The target is a bacterial hydroxyproline-2-epimerase.

Target sequence: MAKHIFDCIDAHTCGNPVRLVRSGAPELIGENMMDKREHFIKDYYWILKSLMFEPRGHDLMSGGFLYQPKSDEFDVGILFIETSGCLPMCGHGTIGLVTIMIEEKLVIPKNKGMVILETPAGRVDAYFSVKNGKVSM

Starting minibinder sequence: DELVRITDAELQALYEEDPDLWYLAMDARFRSPAPMEARIVLDDGELSLEVSPAYREIFDILRANPGETFDIDPENMTIEERLAALR

Folding the sequences together gives this model.
């Protein structure tokens, strides 16, 4: 049987637990994050269960994957997961994932103080500031 | 790099025996003042979590003491401060 390994960073933002998948995300077919989300739901929902469901997670967690975006106008593509499903957009998830991706230097934004996200729901411009090495939004 | 395993069976057993302690174990990792590395492994049909040795020790102390309450504050204590308070 195949072995699957998901390297994650677990954290919280304003008391909201977030799990960012740093490596192990599935390869998804699609020219944009909307199409990639459809492929994930069709073939990879078992990954969402593996990462988010009790006893390894819980229904208050937000999670996400990072993908290469559809074009260079975006800094990164995001796919959101929660126990309720693979969502097209998630506000708490956006805050948590952006905080982690910037602090852990997983994404270097093209613009100072802003990261441009491609989400399944479309473009999101996330503004942040850095104070004493910590990100706030 | 030096992660240690917690099996899904161990996690599930804690949840079933003492859900409040299971929730405290989750808070101990998610509400920590610094992000915590986790690895989720599916191998031969079995799920497990791989965590730091310090977190594994917290988990072991909690599950060895069902029905107990613990005064640890994940948001304001480092993992080492939490271990010192539990030992």
């Amino acid at each position: 049987m195949a072995k699957h390994i998901f390297d994650c960073i677990d954290a919280h933002t304003c008391g909201n637990p977030v799990r960012l998948v740093r490596s192990g995300a599935p390869e998804l077919i699609g020219e944009n994050m909307m199409d990639k989300r459809e492929h994930f739901i069709k073939d990879y929902y078992w990954i969402l269960k593996s990462l988010m469901f009790e006893p390894r997670g819980h229904d208050l967690m937000s999670g996400g994957f990072l993908y290469q975006p559809k074009s260079d106008e975006f800094d990164v593509g995001i796919l959101f997961i929660e126990t309720s499903g693979c969502l097209p957009m998630c506000g708490h998830g956006t805050i948590g994932l952006v905080t982690i991706m910037i602090e852990e230097k997983l994404v270097i934004p093209k613009n100072k103080g802003m990261v441009i996200l491609e989400t399944p729901a479309g473009r999101v411009d996330a503004y942040f500031s850095v104070k004493n090495g910590k990100v706030s939004m | 790099d030096e992660l240690v395993r917690i099996t899904d069976a161990e996690l599930q057993a804690l949840y079933e025996e003492d859900p409040d302690l299971w929730y405290l174990a989750m808070d101990a990792r998610f509400r920590s003042p610094a992000p915590m590395e986790a690895r989720i492994v599916l191998d031969d049909g079995e799920l497990s979590l791989e965590v730091s040795p310090a977190y594994r020790e917290i988990f072991d102390i909690l599950r060895a003491n069902p029905g107990e309450t613990f005064d640890i504050d994940p948001e304001n204590m480092t993992i080492e401060e939490r271990l010192a308070a539990l030992r």

Nothing here has been measured: every structure and every effect on binding is a computed prediction.

The first step looks at D8F+R29N+F30M+R39W, and the predicted call is a large reduction in binding. In the starting binder, Asp8 of the first helix lies against the target's Pro55 and forms a salt bridge with its Arg56. In the second helix, Arg29 pairs with target Asp10, while Phe30 rests on target Asp10, Pro17 and Met61. Arg39, on the binder's second strand, covers target Ile5 and pairs with target Asp7.

The variant cannot be placed reliably on the target, so its new contacts are unknown. Removing these charged partners along with an aromatic ring is plausibly too much for the interface, although no single swap can be blamed. The starting design remains the parent sequence, the best so far and the basis for the next step.

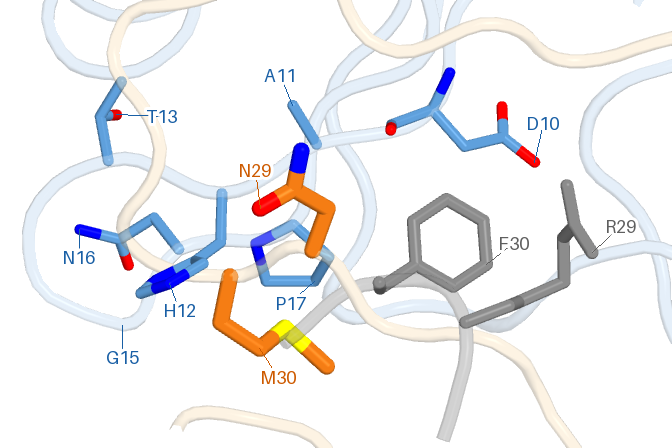
F30M and R29N, with the variant laid onto the earlier design's pose near target Asp10, His12 and Pro17; old side chains are gray, new ones orange and target residues blue. Throughout, dashed lines are the polar contacts of just the one model drawn; the discussion ignores those that don't recur across predictions.

Set against the parent sequence, the R82I variant is predicted to bind more tightly. Position 82 lies in the binder's fourth helix, and neither arginine nor isoleucine makes lasting contact with the target. Elsewhere, binder Ile40 gains packing against target Arg56, while binder Tyr15 lets go of target Glu54 and binder Trp22 loses its hydrogen bond to the backbone of target Pro55. These shifts do not explain the gain, which may arise within the binder's own fold. R82I is carried forward.

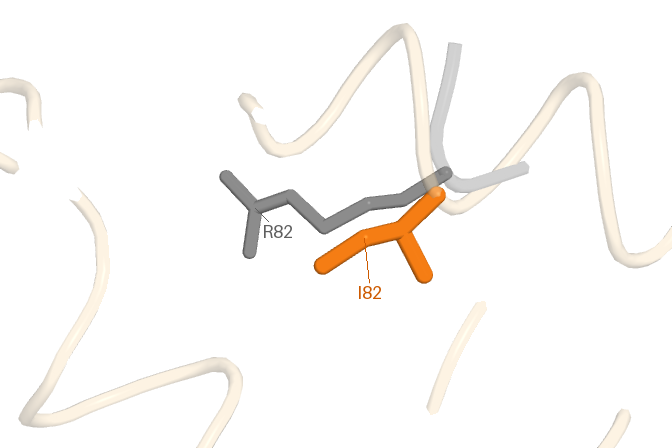
R82I, with no target residue close enough to be drawn.

The D44I form of the binder is expected to grip the target less tightly. Asp44 sits in the loop after the second strand and only grazes the target's Met1 and Ala2. Isoleucine grazes Met1 alone, and binder Val41 picks up packing against target Lys3. Since little is lost at the interface, the cost may lie in the loop itself: aspartate suits tight, exposed turns better than a branched hydrophobic residue does. Asp44 stays.

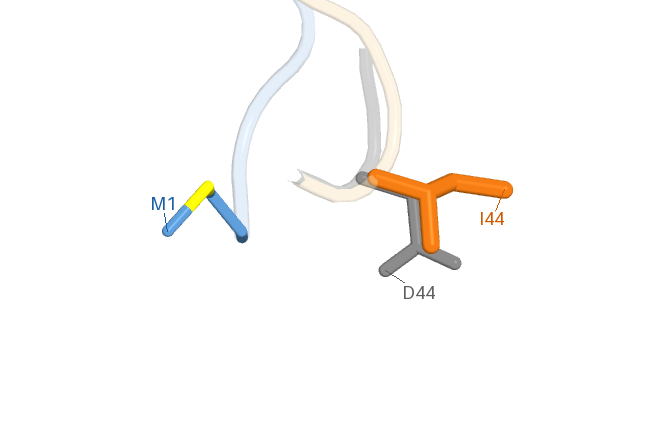
D44I beside target Met1.

In the I40M variant, the modelled association with the target is far weaker than in the parent sequence. Binder Ile40, on the second strand, makes a backbone hydrogen bond with target Phe6 and sets its side chain against target Phe6, Leu51 and Arg56. Methionine keeps all of these, so the contacts alone do not account for the drop. One possible reading is that this largely hydrophobic site prefers a compact, branched side chain to a long, flexible one that is costly to hold still. The swap is dropped.

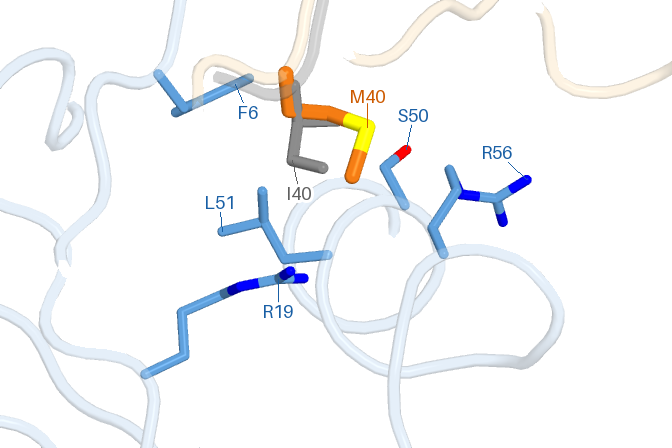
I40M among target Phe6, Arg19, Ser50, Leu51 and Arg56.

Carrying R31S, the binder is predicted to bind about as well as the parent sequence. Arg31, in the second helix, hydrogen-bonds through its backbone to target His12 and also reaches the backbone of target Gly15. Serine retains only a glancing contact with His12. That these bonds can go at no clear cost suggests they contribute little, as is common where water competes for the same polar groups. With no gain from the swap, Arg31 is kept.

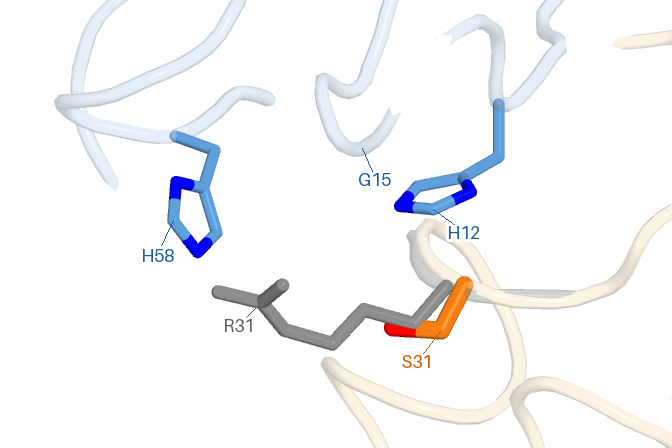
R31S near target His12, Gly15 and His58.

The next swap is M36L, and predicted affinity for the target improves. Position 36 lies on the binder's second strand, where its backbone hydrogen-bonds with that of target Asp10. Leucine preserves this bond and adds no new contact, so the explanation is not visible at the interface. Being less flexible than methionine, it may help hold the strand in a shape ready for pairing. M36L joins R82I in the parent sequence.

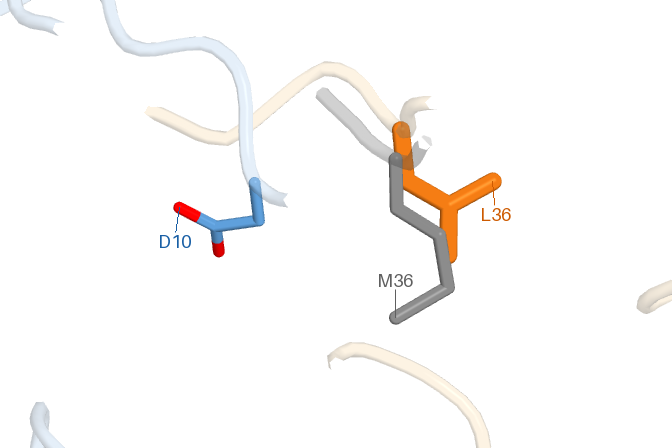
M36L beside target Asp10.

For D8I+L11M+F30Y+L36R, the prediction is sharply reduced binding. Binder Asp8 and Leu11 both lie against target Pro55 and Arg56 in the parent sequence. Their replacements settle on target Phe53 instead, and the salt bridge to Arg56 disappears. The binder's new Tyr30 still covers target Asp10 and Pro17 and hydrogen-bonds to target Arg19 and Glu54, but it gives up Met61. Binder Arg36 keeps the backbone bond to Asp10.

Binder Ile40 and Leu47 also leave target Arg56, with Ile40 now touching target Arg19. The loosened hold on the target's Pro55–Arg56 loop is a likely cause, and the new hydrogen bonds evidently do not make up for the losses. None of the swaps is retained.

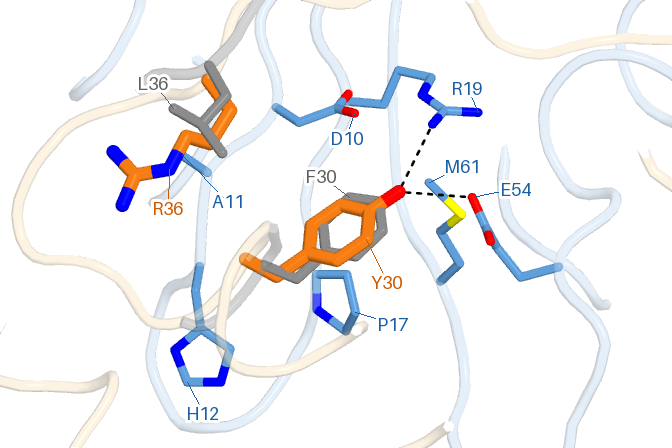
F30Y and L36R with target Asp10, Pro17, Arg19, Glu54 and Met61.

Compared with the parent sequence, the L11M+L36V+G45V+L47F variant is computed to bind far more weakly. Binder Met11 touches target Pro55 but no longer Arg56. Binder Val36 keeps the backbone bond to target Asp10 and adds packing there, Val45 in the binder's loop brushes target Met1, and Phe47 on its third strand meets target Ser50 and Arg56 as leucine did.

Other binder residues rearrange. Arg29 trades its salt bridge with target Asp10 for hydrogen bonds to the backbone of target Pro55 and Arg56, Phe30 reaches target Gly57, Asp8 leaves Pro55, and Asp43 leaves target Lys3. The larger ring at 47 or a branched residue in the loop could be displacing the binder, but this step cannot separate them. The parent sequence is unchanged.

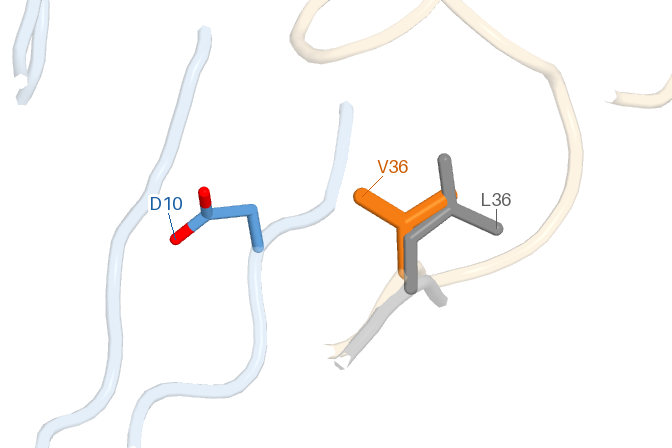
L36V beside target Asp10.

The R29A form is predicted to hold the target less tightly. Binder Arg29 has mixed surroundings, forming a salt bridge with target Asp10 while lying close to the like charge of target Arg19. Alanine removes both interactions and hardly reaches Asp10, although binder Arg31 gains a hydrogen bond to the backbone of target Gly15. The inference is that a polar partner for Asp10 is worth more than relief from the repulsion alone. The swap is not adopted.

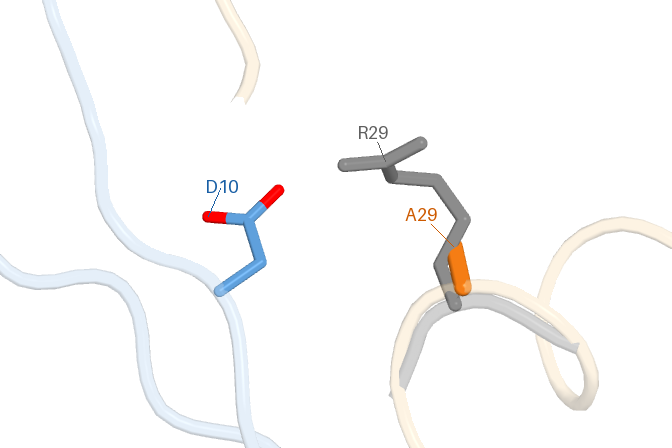
R29A beside target Asp10.

In the G45D variant, the modelled interaction is about as strong as in the parent sequence. Binder Gly45 has no persistent contact with the target, and aspartate only skims target Met1, while binder Val41 gains packing against target Lys3. This loop position appears to accept a small polar side chain without profiting from it. Gly45 remains in the parent sequence.

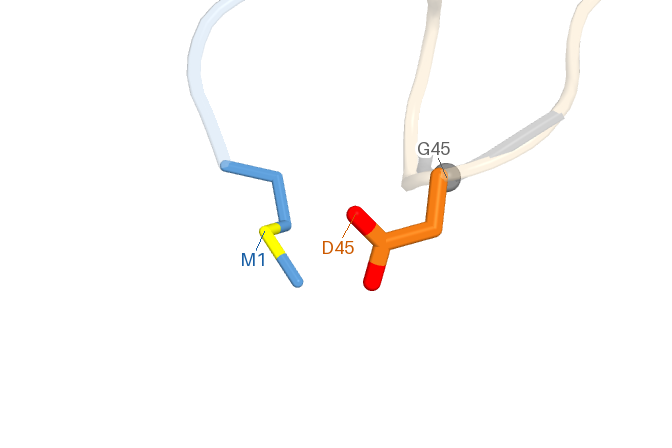
G45D beside target Met1.

With Y15H+A38E+R39N+G45F, the binder is expected to be much weaker than the parent sequence. His15, in its first helix, hydrogen-bonds to target Glu54, which the parent's tyrosine does not steadily reach. Binder Asn39 rests on target Ile5 as arginine did, and Phe45 stays clear of the target. Binder Glu38 keeps the backbone bond to target Cys8 and forms a salt bridge with target Arg19, but it also presses against the negatively charged target Asp10.

Binder Glu37 now lies near another like charge, target Glu104. Binder Trp22 regains its bond to the backbone of target Pro55, and binder Ile40 touches target Cys8. Crowded negative charge along the paired strands may outweigh these additions, though the swaps are not tested separately. All are discarded.

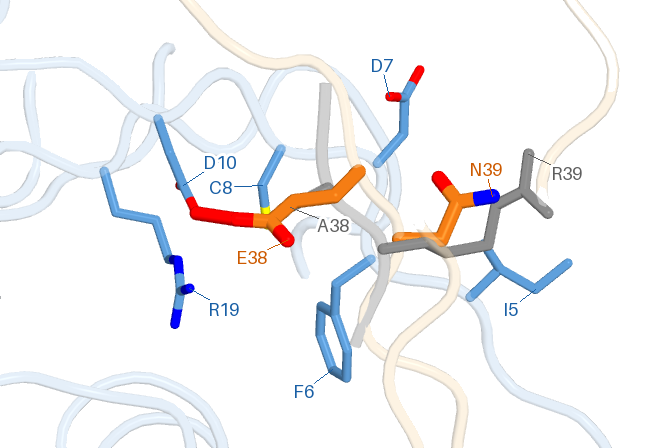
A38E and R39N with target Ile5, Asp7, Cys8, Asp10 and Arg19.

The following step makes A28L, and predicted affinity is essentially maintained. Position 28 belongs to the binder's second helix, but neither alanine nor leucine engages the target from there. Both residues suit a helix, and the added bulk apparently has nothing on the target to cover. Ala28 is kept.

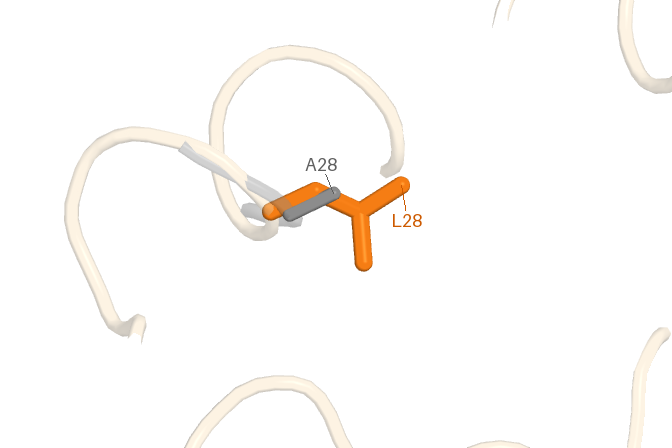
A28L, with no target residue near enough to be shown.

Turning to L11K+V41I+D43E+L47A, the model predicts reduced binding. Binder Lys11 lies against target Pro55 and hydrogen-bonds to its backbone, but lacks leucine's contact with target Arg56. On the second strand, Ile41 packs against target Lys3, which valine only brushed, and Glu43 meets Lys3 as aspartate did. Binder Ala47 still touches Arg56 but falls short of target Ser50.

In addition, binder Asp8 loses packing with Arg56, binder Trp22 loses packing with Pro55, and binder Phe30 shifts from target Asp10 toward Gly57. Thinner cover around the target's Pro55–Arg56 loop offers a plausible explanation for the combined loss. The parent sequence stands.

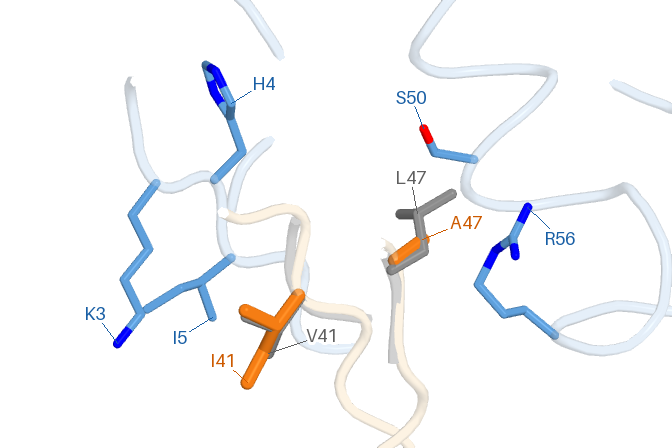
V41I and L47A with target Lys3, His4, Ile5, Ser50 and Arg56.

Relative to the parent sequence, the R29Q+P33A+G45D+R63K variant is predicted to bind more tightly. Binder Gln29 replaces the salt bridge to target Asp10 with a hydrogen bond and packing, and it places no positive charge near target Arg19. In the binder's loops, Ala33 loses the backbone hydrogen bond that proline made to target Lys134, and Asp45 again skims target Met1. Position 63, in the third helix, stays away from the target with either side chain.

Binder Tyr15 returns to target Glu54 and binder Trp22 bonds to the backbone of target Pro55, while binder Ile40 leaves target Arg56. Glutamine may succeed where alanine does not because it removes the repulsion while still engaging Asp10. This remains an inference, since only G45D has been tried alone, and it made little difference. All four swaps enter the parent sequence.

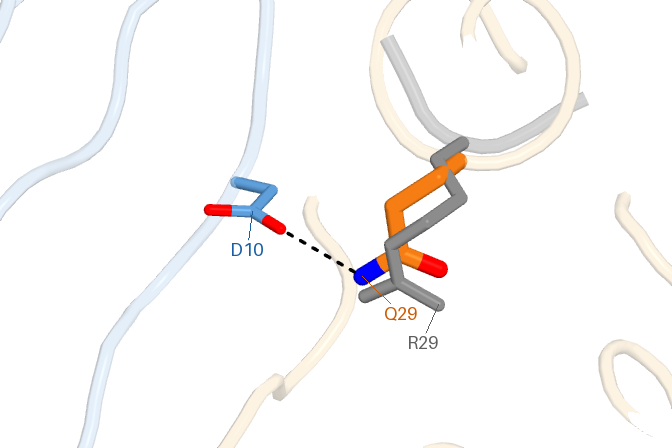
R29Q beside target Asp10.

The M26F+L36I+E37Q+I40L form is computed to grip the target about as tightly as the parent sequence. In the binder's second helix, Phe26 keeps methionine's contact with target His58 and exchanges Gly57 for Pro17 and Met61. Along the second strand, Ile36 preserves the backbone bond to target Asp10, and Gln37 turns the salt bridge with target Arg22 into a hydrogen bond. Binder Leu40 keeps the backbone bond to target Phe6 and the packing on Phe6, Ser50 and Leu51, trading Arg19 for Arg56.

Binder Tyr23 and Asn76 gain hydrogen bonds to target His58 and His12, respectively, while binder Trp22 loses packing on target Glu54 and binder Glu75 on His12. Gains and losses may simply cancel. The result is compatible with a preference for branched aliphatic residues at position 40, but the swaps are not carried forward.

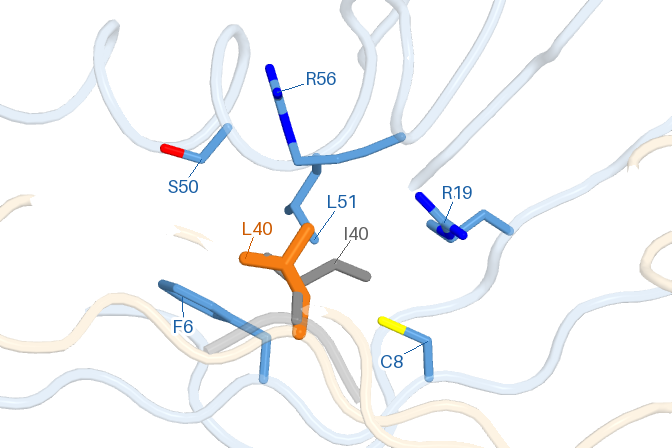
I40L among target Phe6, Arg19, Ser50, Leu51 and Arg56.

In the R31Q variant, predicted binding is about as strong as in the parent sequence. Binder Gln31 retains arginine's backbone hydrogen bond and packing with target His12. It adds side-chain hydrogen bonds to His12 and the backbone of target Gly15, and also lies against Gly15, while binder Tyr23 loses contact with target His58. Serine's sparser contacts and glutamine's richer ones both leave the prediction much the same, suggesting that this side chain matters little. Arg31 stays.

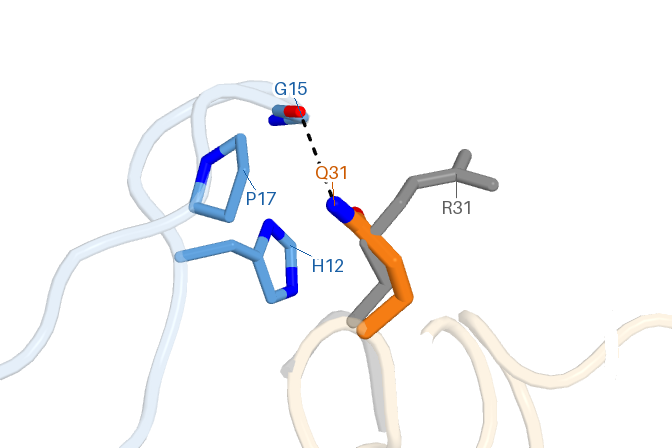
R31Q with target His12, Gly15 and Pro17.

The best design overall is the one reached at the R29Q+P33A+G45D+R63K step, which also inherits R82I and M36L. It is predicted to bind far better than the starting design, and its interface is modelled with confidence.

Final minibinder sequence: DELVRITDAELQALYEEDPDLWYLAMDAQFRSAAPLEARIVLDDDELSLEVSPAYREIFDILKANPGETFDIDPENMTIEEILAALR

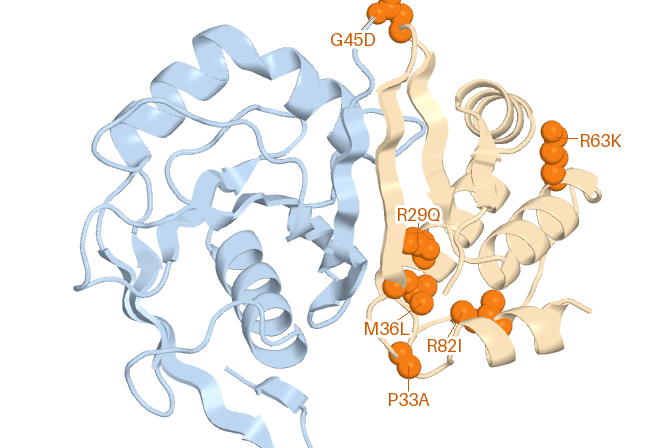
The whole final complex, with the target pale blue, the binder pale orange and the side chains that differ from the start as orange spheres.

For this target, the predictions favor a binder that pairs a strand with the target's own: binder positions 36, 38, 40 and 42 make backbone hydrogen bonds to target Asp10, Cys8, Phe6 and His4. Leucine is preferred to methionine at 36. Position 40 appears to need a branched aliphatic side chain against target Phe6 and Leu51, and Leu42 covers target Trp46. Binder Glu37 and Arg39 complement the charges of target Arg22 and Asp7.

Beside the strand, the favored design encloses the target's loop from Glu54 to His58 with an acidic Asp8, hydrophobic Leu11, Met26 and Leu47, and aromatic Tyr15, Trp22 and Tyr23. Binder Phe30 covers target Pro17 and Met61, and position 29 seems best served by a polar side chain long enough to reach target Asp10, possibly a neutral one. Much of this rests on combined swaps or on contacts never varied alone. Binder positions 28 and 31 look tolerant, and position 82 shows that a residue outside the interface can still affect predicted binding.

The predictions weigh against methionine at 40, alanine at 29 and isoleucine at 44. More tentatively, they argue against an acidic residue at 38 beside target Asp10, and against combinations that loosen the hold on target Pro55 and Arg56, even when these bring new hydrogen bonds.